The target is a DUF4314 domain-containing protein from Bacillales.

Target sequence: MRVAKRISDEFKRKIEERKETFKSGARIVVVETIDDPTPLPKGLEGTVRFVDDIGSIHPIWDNGSTLAALLEDKIKLI

Starting nanobody, numbered sequentially along the chain: QVQLVESGGGLVQAGGSLRLSCAASGSISNFPDAGWYRQAPGKQRELVAVIVNLIRPNYADSVEGRSTISSDNAKNTVYLQLSSLKPEDTAVYYCNAFKGSPSRRIPSPAYWGQGTQVTVSS

Structure prediction before any mutation:
């Protein structure tokens, strides 16, 4: 319970940091290929729509994909 | 499937207002994720506003304080109210919508309208 609350607080802090970094309309790039049946390759660019309450970035990628970038995925601002 | 039709564009003087509409037809019961984008000649398409789960708006910095995105589920329509219009807002405005909300690793297809021209004269 107390360990789970502390982990939850750390997780919430990372999410808020991501929301502050990746604002709607921001341009982003995939830093490391996201290995998935529909992968997002390193170097793919996109536009942020929003960051959700669990820290996933929901973009429109320039290749037409709408796959969300999870909190653990390596994404940076352009 | 799903077709999106934008309307409400036109010519307006600087300082004026317009309300853009995006009407959906087909097998879409809600607009859980919808948005507006714009593209001026020779420029990259840019986000204007999104509405998440039909209730949470987010705005690009360029239009914050001058725009309102909203939805009317009974009409399957998403609106963009633009005010204090500037010549820099001149662009073709496109709406998009997702039939369902994307999950962490399951994308949802995006649907796009054909666009509506907004021209702001000085």
């Amino acid at each position: 319970m107390r360990v789970a609350k502390r982990i939850s607080d750390e997780f919430k802090r990372k999410i808020e940091e991501r929301k502050e970094t990746f604002k709607s309309g921001a341009r982003i790039v995939v830093v490391e290929t996201i290995d998935d049946p529909t992968p997002l390759p390193k170097g793919l660019e996109g536009t942020v729509r929003f960051v959700d309450d669990i820290g996933s970035i929901h973009p429109i990628w320039d290749n037409g994909s709408t796959l969300a970038a999870l909190l653990e995925d390596k994404i940076k601002l352009i | 499937q799903v077709q999106l039709v934008e309307s409400g564009g036109g010519l307006v003087q600087a300082g004026g207002s317009l309300r853009l509409s995006c009407a959906a037809s087909g097998s879409i019961s809600n607009f859980p994720d919808a948005g507006w984008y714009r593209q001026a000649p020779g420029k990259q398409r840019e986000l204007v506003a999104v509405i998440v789960n039909l209730i949470r708006p987010n705005y690009a910095d360029s239009v914050e304080g001058r725009s309102t995105i909203s939805s009317d589920n009974a009409k399957n329509t998403v609106y963009l109210q633009l005010s204090s219009l500037k010549p820099e807002d001149t662009a073709v405005y496109y709406c998009n919508a997702f039939k369902g909300s994307p999950s962490r690793r399951i994308p949802s297809p995006a649907y796009w309208g054909q666009g509506t021209q907004v021209t702001v004269s000085s």

All structures and binding outcomes here come from computation, and none has been measured.

The starting nanobody is the initial template, and the first design gives it F98Y, which is predicted to destabilize the complex. Phe98, in CDR3, packs against the target's Arg49 and Thr66. Tyrosine adds only a hydroxyl, yet no reliable pose emerges. A polar tip may be hard to accommodate in this setting.

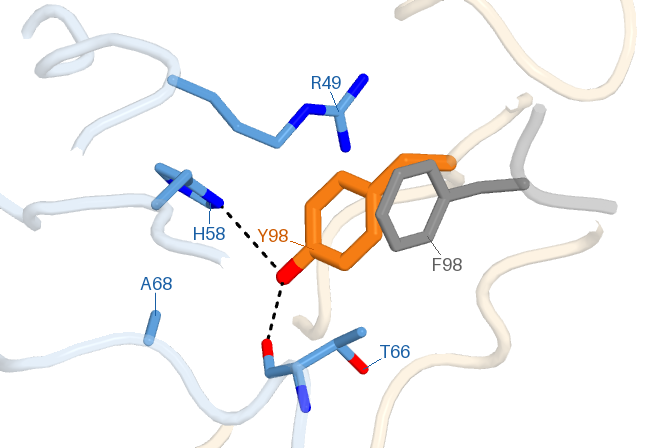
F98Y beside target Arg49, His58 and Thr66, with the old side chain in gray, the new one in orange and target residues in blue. Dashes in these pictures mark polar contacts in a single prediction; the text follows the consensus of the predictions, so the two can differ.

The next design, D33H/N58R/R105K, is computed to be unfavorable. In the template, Asp33 of CDR1 forms a salt bridge with the target's Arg49 and rests against its Phe50. Arg105 of CDR3 pairs with target Asp73 and lies on Leu70, while Asn58 of CDR2 only grazes the surface. Lysine keeps the positive charge, but histidine gives up the negative one. That is a plausible cost, though the placement is uncertain and the mutations can't be separated.

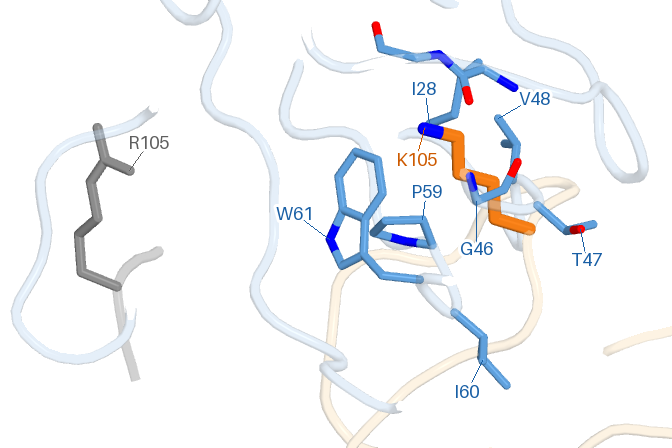
R105K overlaid on the template's pose, with target residues including Val48, Ile60 and Trp61.

With Y59W, the nanobody is predicted to bind worse. Tyr59 in CDR2 only brushes the target's Ser24, and the tryptophan design has no dependable pose. So faint a contact doesn't explain the result.

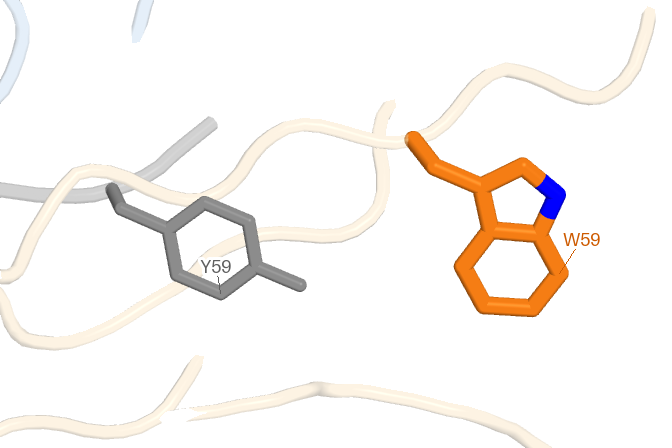
Y59W overlaid on the template's pose, with no target residue near enough to draw.

F98K is predicted to destabilize the complex. The ring that lies against target Arg49 and Thr66 becomes a flexible, positively charged chain, and the binding mode is left unresolved. Losing a flat packing surface and putting a like charge near the arginine could both contribute.

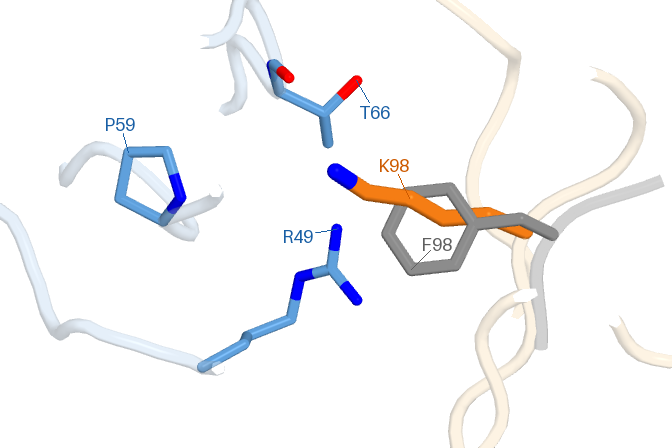
F98K overlaid on the template's pose, near target Arg49, Pro59 and Thr66.

For P32K/A34L/P102F, the computed effect is favorable. Pro32 in CDR1 has no consistent contact, whereas Lys32 lies against target Phe50 and His58 and hydrogen bonds to the histidine, at the price of sitting near the like-charged Arg49. In CDR3, Pro102 hardly reaches Arg49 and His58, while Phe102 packs on target Phe50 and Asp52. Position 34 has no lasting contact before or after, and the binder's Val50 stops packing on Arg49.

Better coverage around the target's Phe50 may account for the gain, but no single mutation can be credited. This design becomes the template.

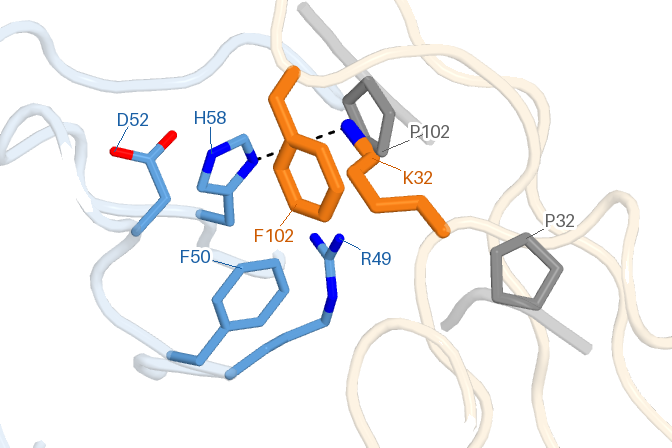
P102F and P32K near target Arg49, Phe50, Asp52 and His58, with the old binder overlaid on the new pose.

On this template, F98Y/I106A is predicted to bind much worse. Phe98 now packs against target Ile60 as well as Arg49 and Thr66, while Ile106 in CDR3 just skims Leu67. The design has no trustworthy pose, and the ring's closer involvement makes position 98 the more obvious suspect.

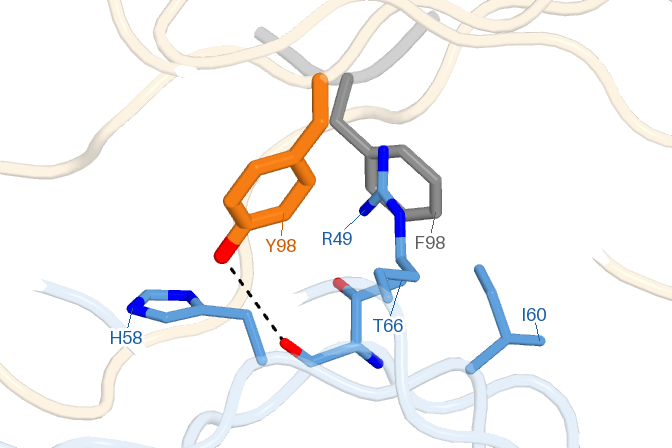
F98Y among target Arg49, His58, Ile60 and Thr66.

F98Y alone is computed to be strongly unfavorable, again with an uncertain placement. The hydroxyl is therefore enough to do the damage without I106A. Perhaps, with the ring seated against the target's nonpolar Ile60, it finds no partner to make up for the water it sheds.

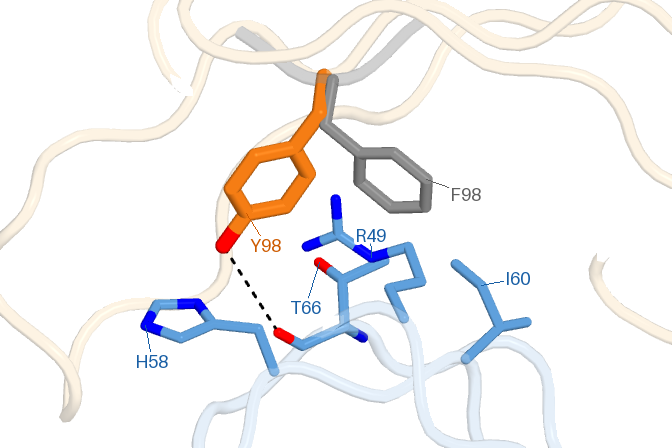
F98Y on its own, with target Arg49, His58, Ile60 and Thr66.

D33G/I106A is predicted to destabilize the complex greatly. Glycine removes the side chain that pairs with target Arg49 and packs on Phe50, and alanine trims one that scarcely meets Leu67. No clear pose remains. The salt bridge looks like the larger sacrifice, though this pair doesn't isolate it.

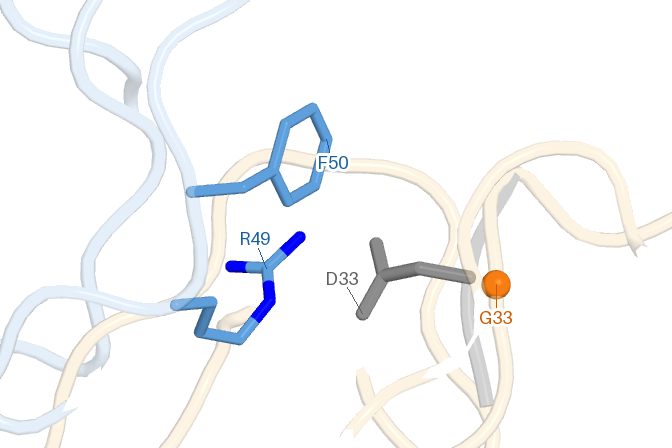
D33G overlaid on the template's pose, beside target Arg49 and Phe50.

Changing CDR3 with R105H/P107V gives a design predicted to bind far worse, with no settled pose. In the template, Arg105 reaches target Asp73 and Leu70, and Pro107 sits on Leu67. Histidine is shorter and mostly neutral, so it is a poor substitute in a salt bridge, and valine lacks proline's hold on the backbone. Either could matter.

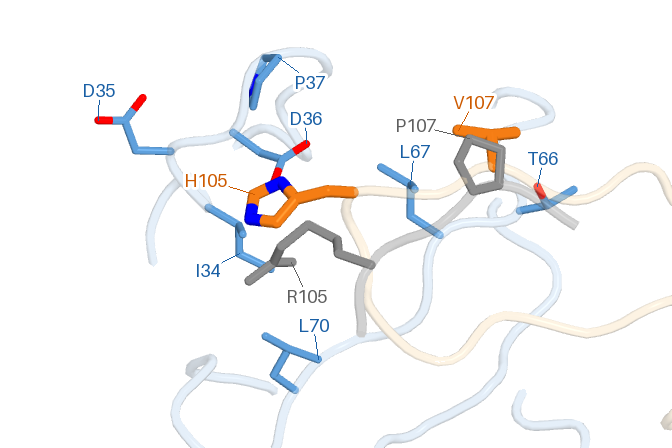
R105H and P107V overlaid on the template's pose, near target Asp36, Thr66, Leu67 and Leu70.

The single mutation D33S is computed to be very unfavorable, and the nanobody can no longer be placed reliably. Serine is still small and polar, but it can't form aspartate's salt bridge to target Arg49, and it offers Phe50 less surface. This is the cleanest evidence that Asp33 matters, probably through its charge.

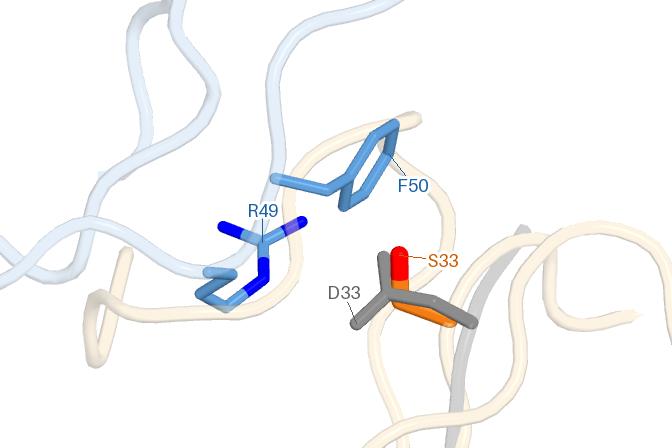
D33S overlaid on the template's pose, next to target Arg49 and Phe50.

F98V/S108G is predicted to weaken the complex, leaving the pose in doubt. Valine is hydrophobic but probably too short to span target Arg49, Ile60 and Thr66 as Phe98 does. Ser108 in CDR3 hydrogen bonds to Thr66 through a backbone contact, which glycine could in principle keep, although its flexibility may loosen the loop.

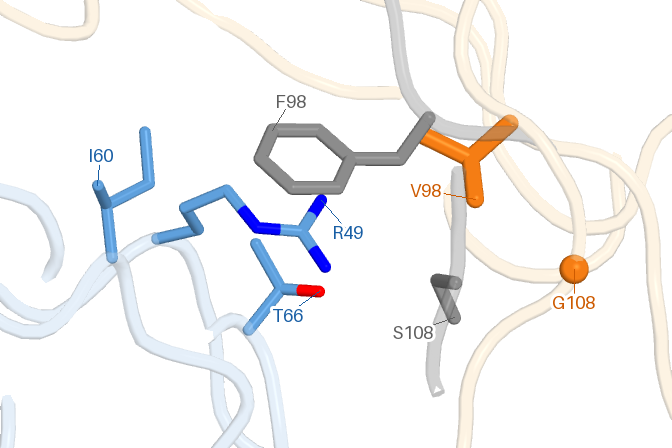
F98V and S108G with target Arg49, Ile60 and Thr66.

A design carrying D33G/N58Q/F102Y is predicted to bind much worse. It drops Asp33's bridge to target Arg49, lengthens a residue that only grazes Ser24 and Phe50, and adds a hydroxyl to the ring lying on Phe50 and Asp52. The pose is unresolved. Given D33S, losing the aspartate could be sufficient, so little can be said about the other two.

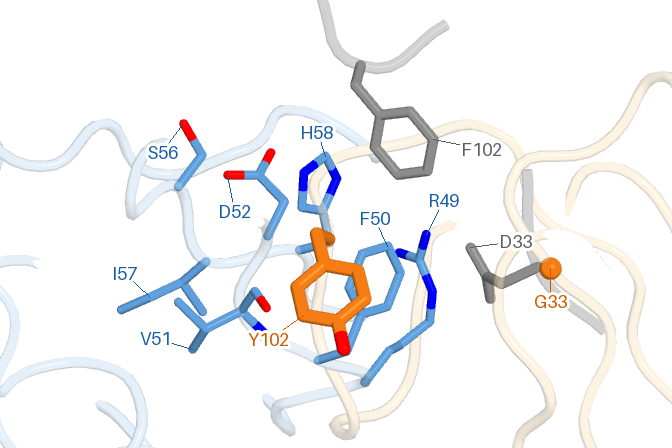
F102Y and D33G overlaid on the template's pose, near target Arg49, Phe50, Asp52 and His58.

D33F/R104L comes out as strongly unfavorable in the computation. Both charged residues have partners in the template: Asp33 pairs with target Arg49, and Arg104 of CDR3 with target Glu72, while also leaning on Leu70. Hydrophobic replacements could in theory pack on Phe50 and Leu70, but they can't pair charges, and no convincing pose appears.

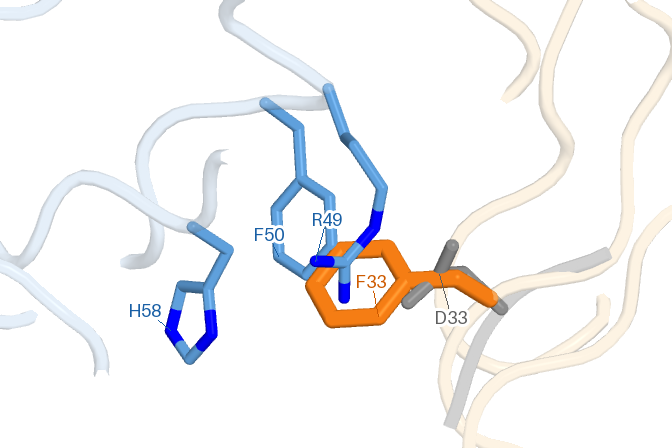
D33F overlaid on the template's pose, by target Arg49, Phe50 and His58.

Y59N/F98G/S108R is predicted to be highly destabilizing. Glycine strips away the ring that covers target Arg49, Ile60 and Thr66. Arginine brings bulk and charge to the position that bonds to Thr66, and Tyr59 has only its faint touch on Ser24 to lose. The missing ring is a likely cause, but without a dependable pose the blame can't be divided.

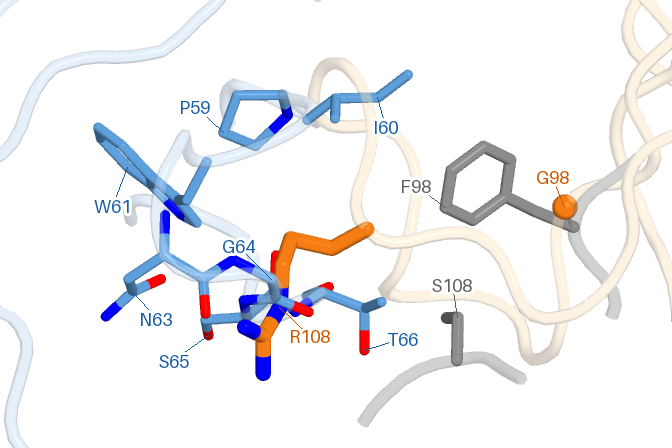
F98G and S108R overlaid on the template's pose, near target Ile60, Ser65 and Thr66.

With V50N in CDR2, the nanobody is predicted to bind much better. Val50 only brushes target Ser24 and Arg49, whereas Asn50 hydrogen bonds to the backbone of Arg49. Other binder residues adjust too: Asp33 now packs on Arg49, Asn96 in CDR3 hydrogen bonds to it, Asn58 settles against Ser24, and Phe98 leaves Ile60.

An amide can satisfy an exposed backbone group as valine cannot, and that seems to seat the nanobody more firmly around the arginine. This design is the new template.

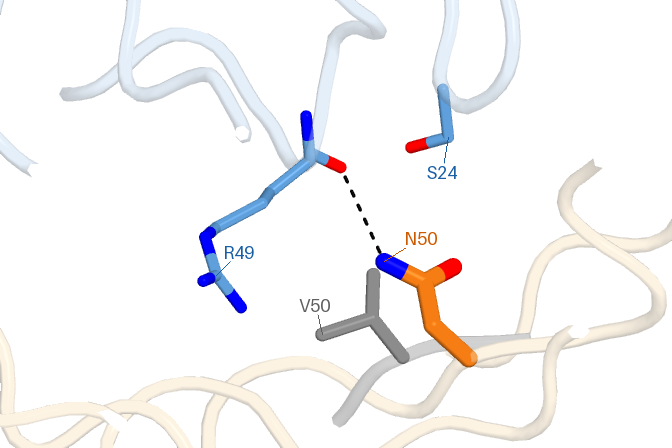
V50N with target Ser24 and Arg49.

Applied to this template, F98Y/I106A is computed to be favorable. Phe98 here packs on target Arg49, Phe50, His58 and Thr66. Tyr98 gives up Thr66, keeps the rest and adds a hydrogen bond to His58. Ala106 remains marginal, grazing Thr66 and Leu67.

The same pair is strongly unfavorable on the previous template, which differs only by V50N. A reasonable inference is that Asn50 shifts the ring away from Ile60 and toward His58, where a hydroxyl has a partner. A contribution from I106A can't be excluded, and both mutations join the template.

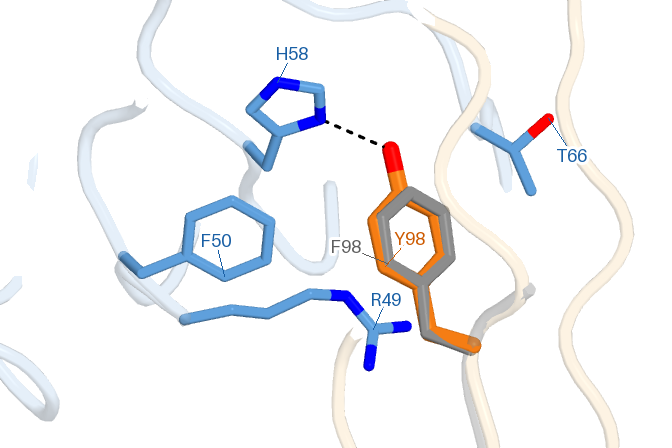
F98Y with target Arg49, Phe50, His58 and Thr66.

F102L is predicted to leave binding about the same. In the current template, Phe102 only skims the target's His58, and Leu102 makes no persistent contact. The ring apparently contributes little in this arrangement, and the template keeps Phe102.

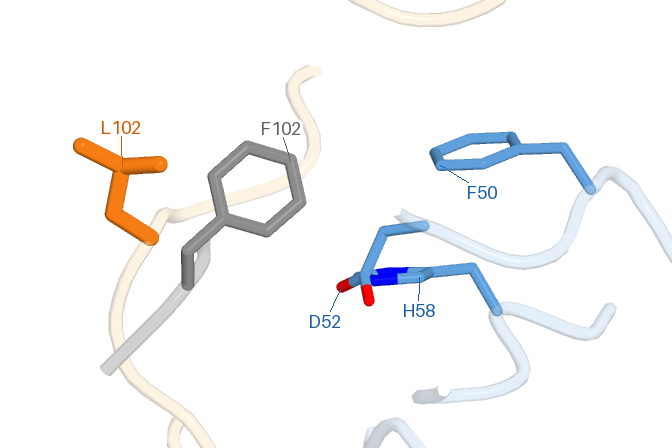
F102L near target Phe50, Asp52 and His58.

N58P/A110T is predicted to destabilize the complex severely. Asn58 packs against target Ser24 and hydrogen bonds to it, and proline loses both interactions. In CDR3, Ala110 hardly meets the target, while Thr110 gains a hydrogen bond to Arg49 and packing on Thr66. Those additions don't rescue the design. The lost Ser24 contact, or proline's constraint on the CDR2 backbone, may outweigh them, though neither mutation is tested alone.

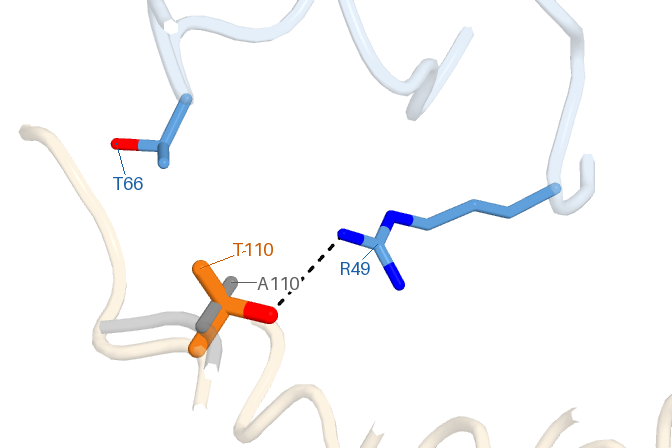
A110T beside target Arg49 and Thr66.

For D33Q/R104W, the computed effect is strongly unfavorable, and the nanobody adopts a different pose. Asp33's salt bridge and packing at target Arg49 and Phe50 disappear, with Gln33 only brushing Ile54 and Leu70. Arg104, by now just grazing target Leu70 and Glu72, becomes a tryptophan that packs on Thr66 and makes a backbone hydrogen bond to it. As with serine, a neutral residue at position 33 probably removes an anchor, though the tryptophan may also encourage the shift.

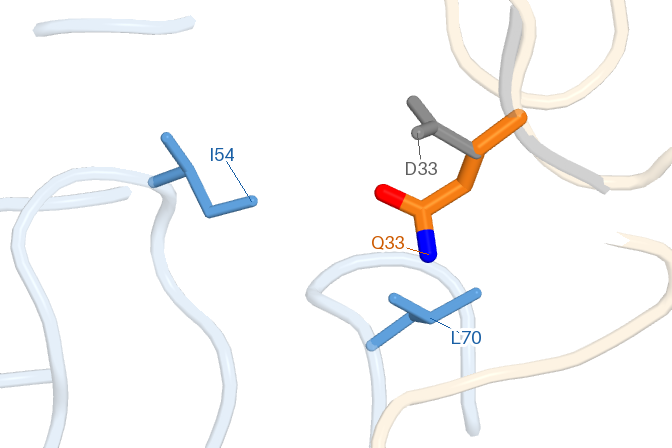
D33Q near target Ile54 and Leu70, with the old binder overlaid on the new pose.

The best design overall carries P32K/A34L/V50N/F98Y/P102F/I106A. It is predicted to bind far better than the starting nanobody, and its interface is modelled with confidence.

Final sequence: QVQLVESGGGLVQAGGSLRLSCAASGSISNFKDLGWYRQAPGKQRELVANIVNLIRPNYADSVEGRSTISSDNAKNTVYLQLSSLKPEDTAVYYCNAYKGSFSRRAPSPAYWGQGTQVTVSS

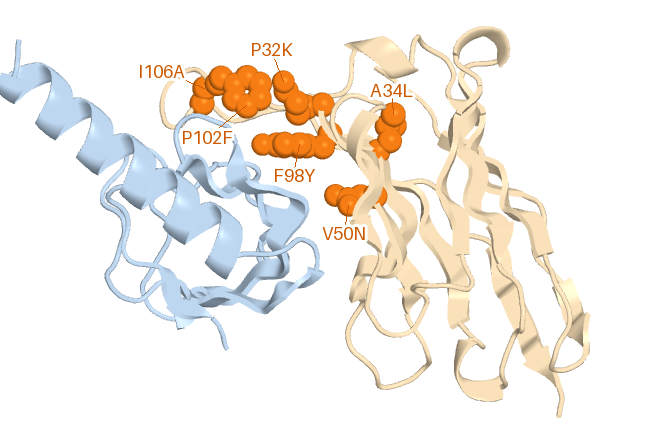
The final complex, with the target in pale blue, the binder in pale orange and the side chains that differ from the start as orange spheres.

The predictions favor a binder organized around the target's Arg49 and Phe50. That means an aspartate at position 33 to pair with the arginine and an asparagine at 50 to bond to its backbone, with Asn96 adding a hydrogen bond. Position 98 prefers an aromatic ring: phenylalanine in the Val50 designs, while tyrosine, alongside Ala106, is favored once Asn50 is present and the hydroxyl can reach target His58. The binder's Lys32 and Val52 help cover Phe50, and Asn58 supplies a small polar partner for target Ser24.

Further out, the modelled interface puts Arg105 against the target's acidic Asp36 and Asp73, Pro107 on Leu67, and Ser108 in a backbone hydrogen bond with Thr66. The framework takes part too, with Tyr37 and Trp112 on target Ile60, Leu47 on Ser24 and Gly25, and Gln44 bonded to Arg27. These contacts aren't tested one at a time, so they are less firmly established. Position 102 tolerates leucine as well as phenylalanine.

The predictions argue most clearly against neutralizing Asp33 or putting a nonaromatic residue at 98. They also warrant caution about replacing Arg105, putting proline at 58 or tryptophan at 59, and adding a hydroxyl where it has no partner.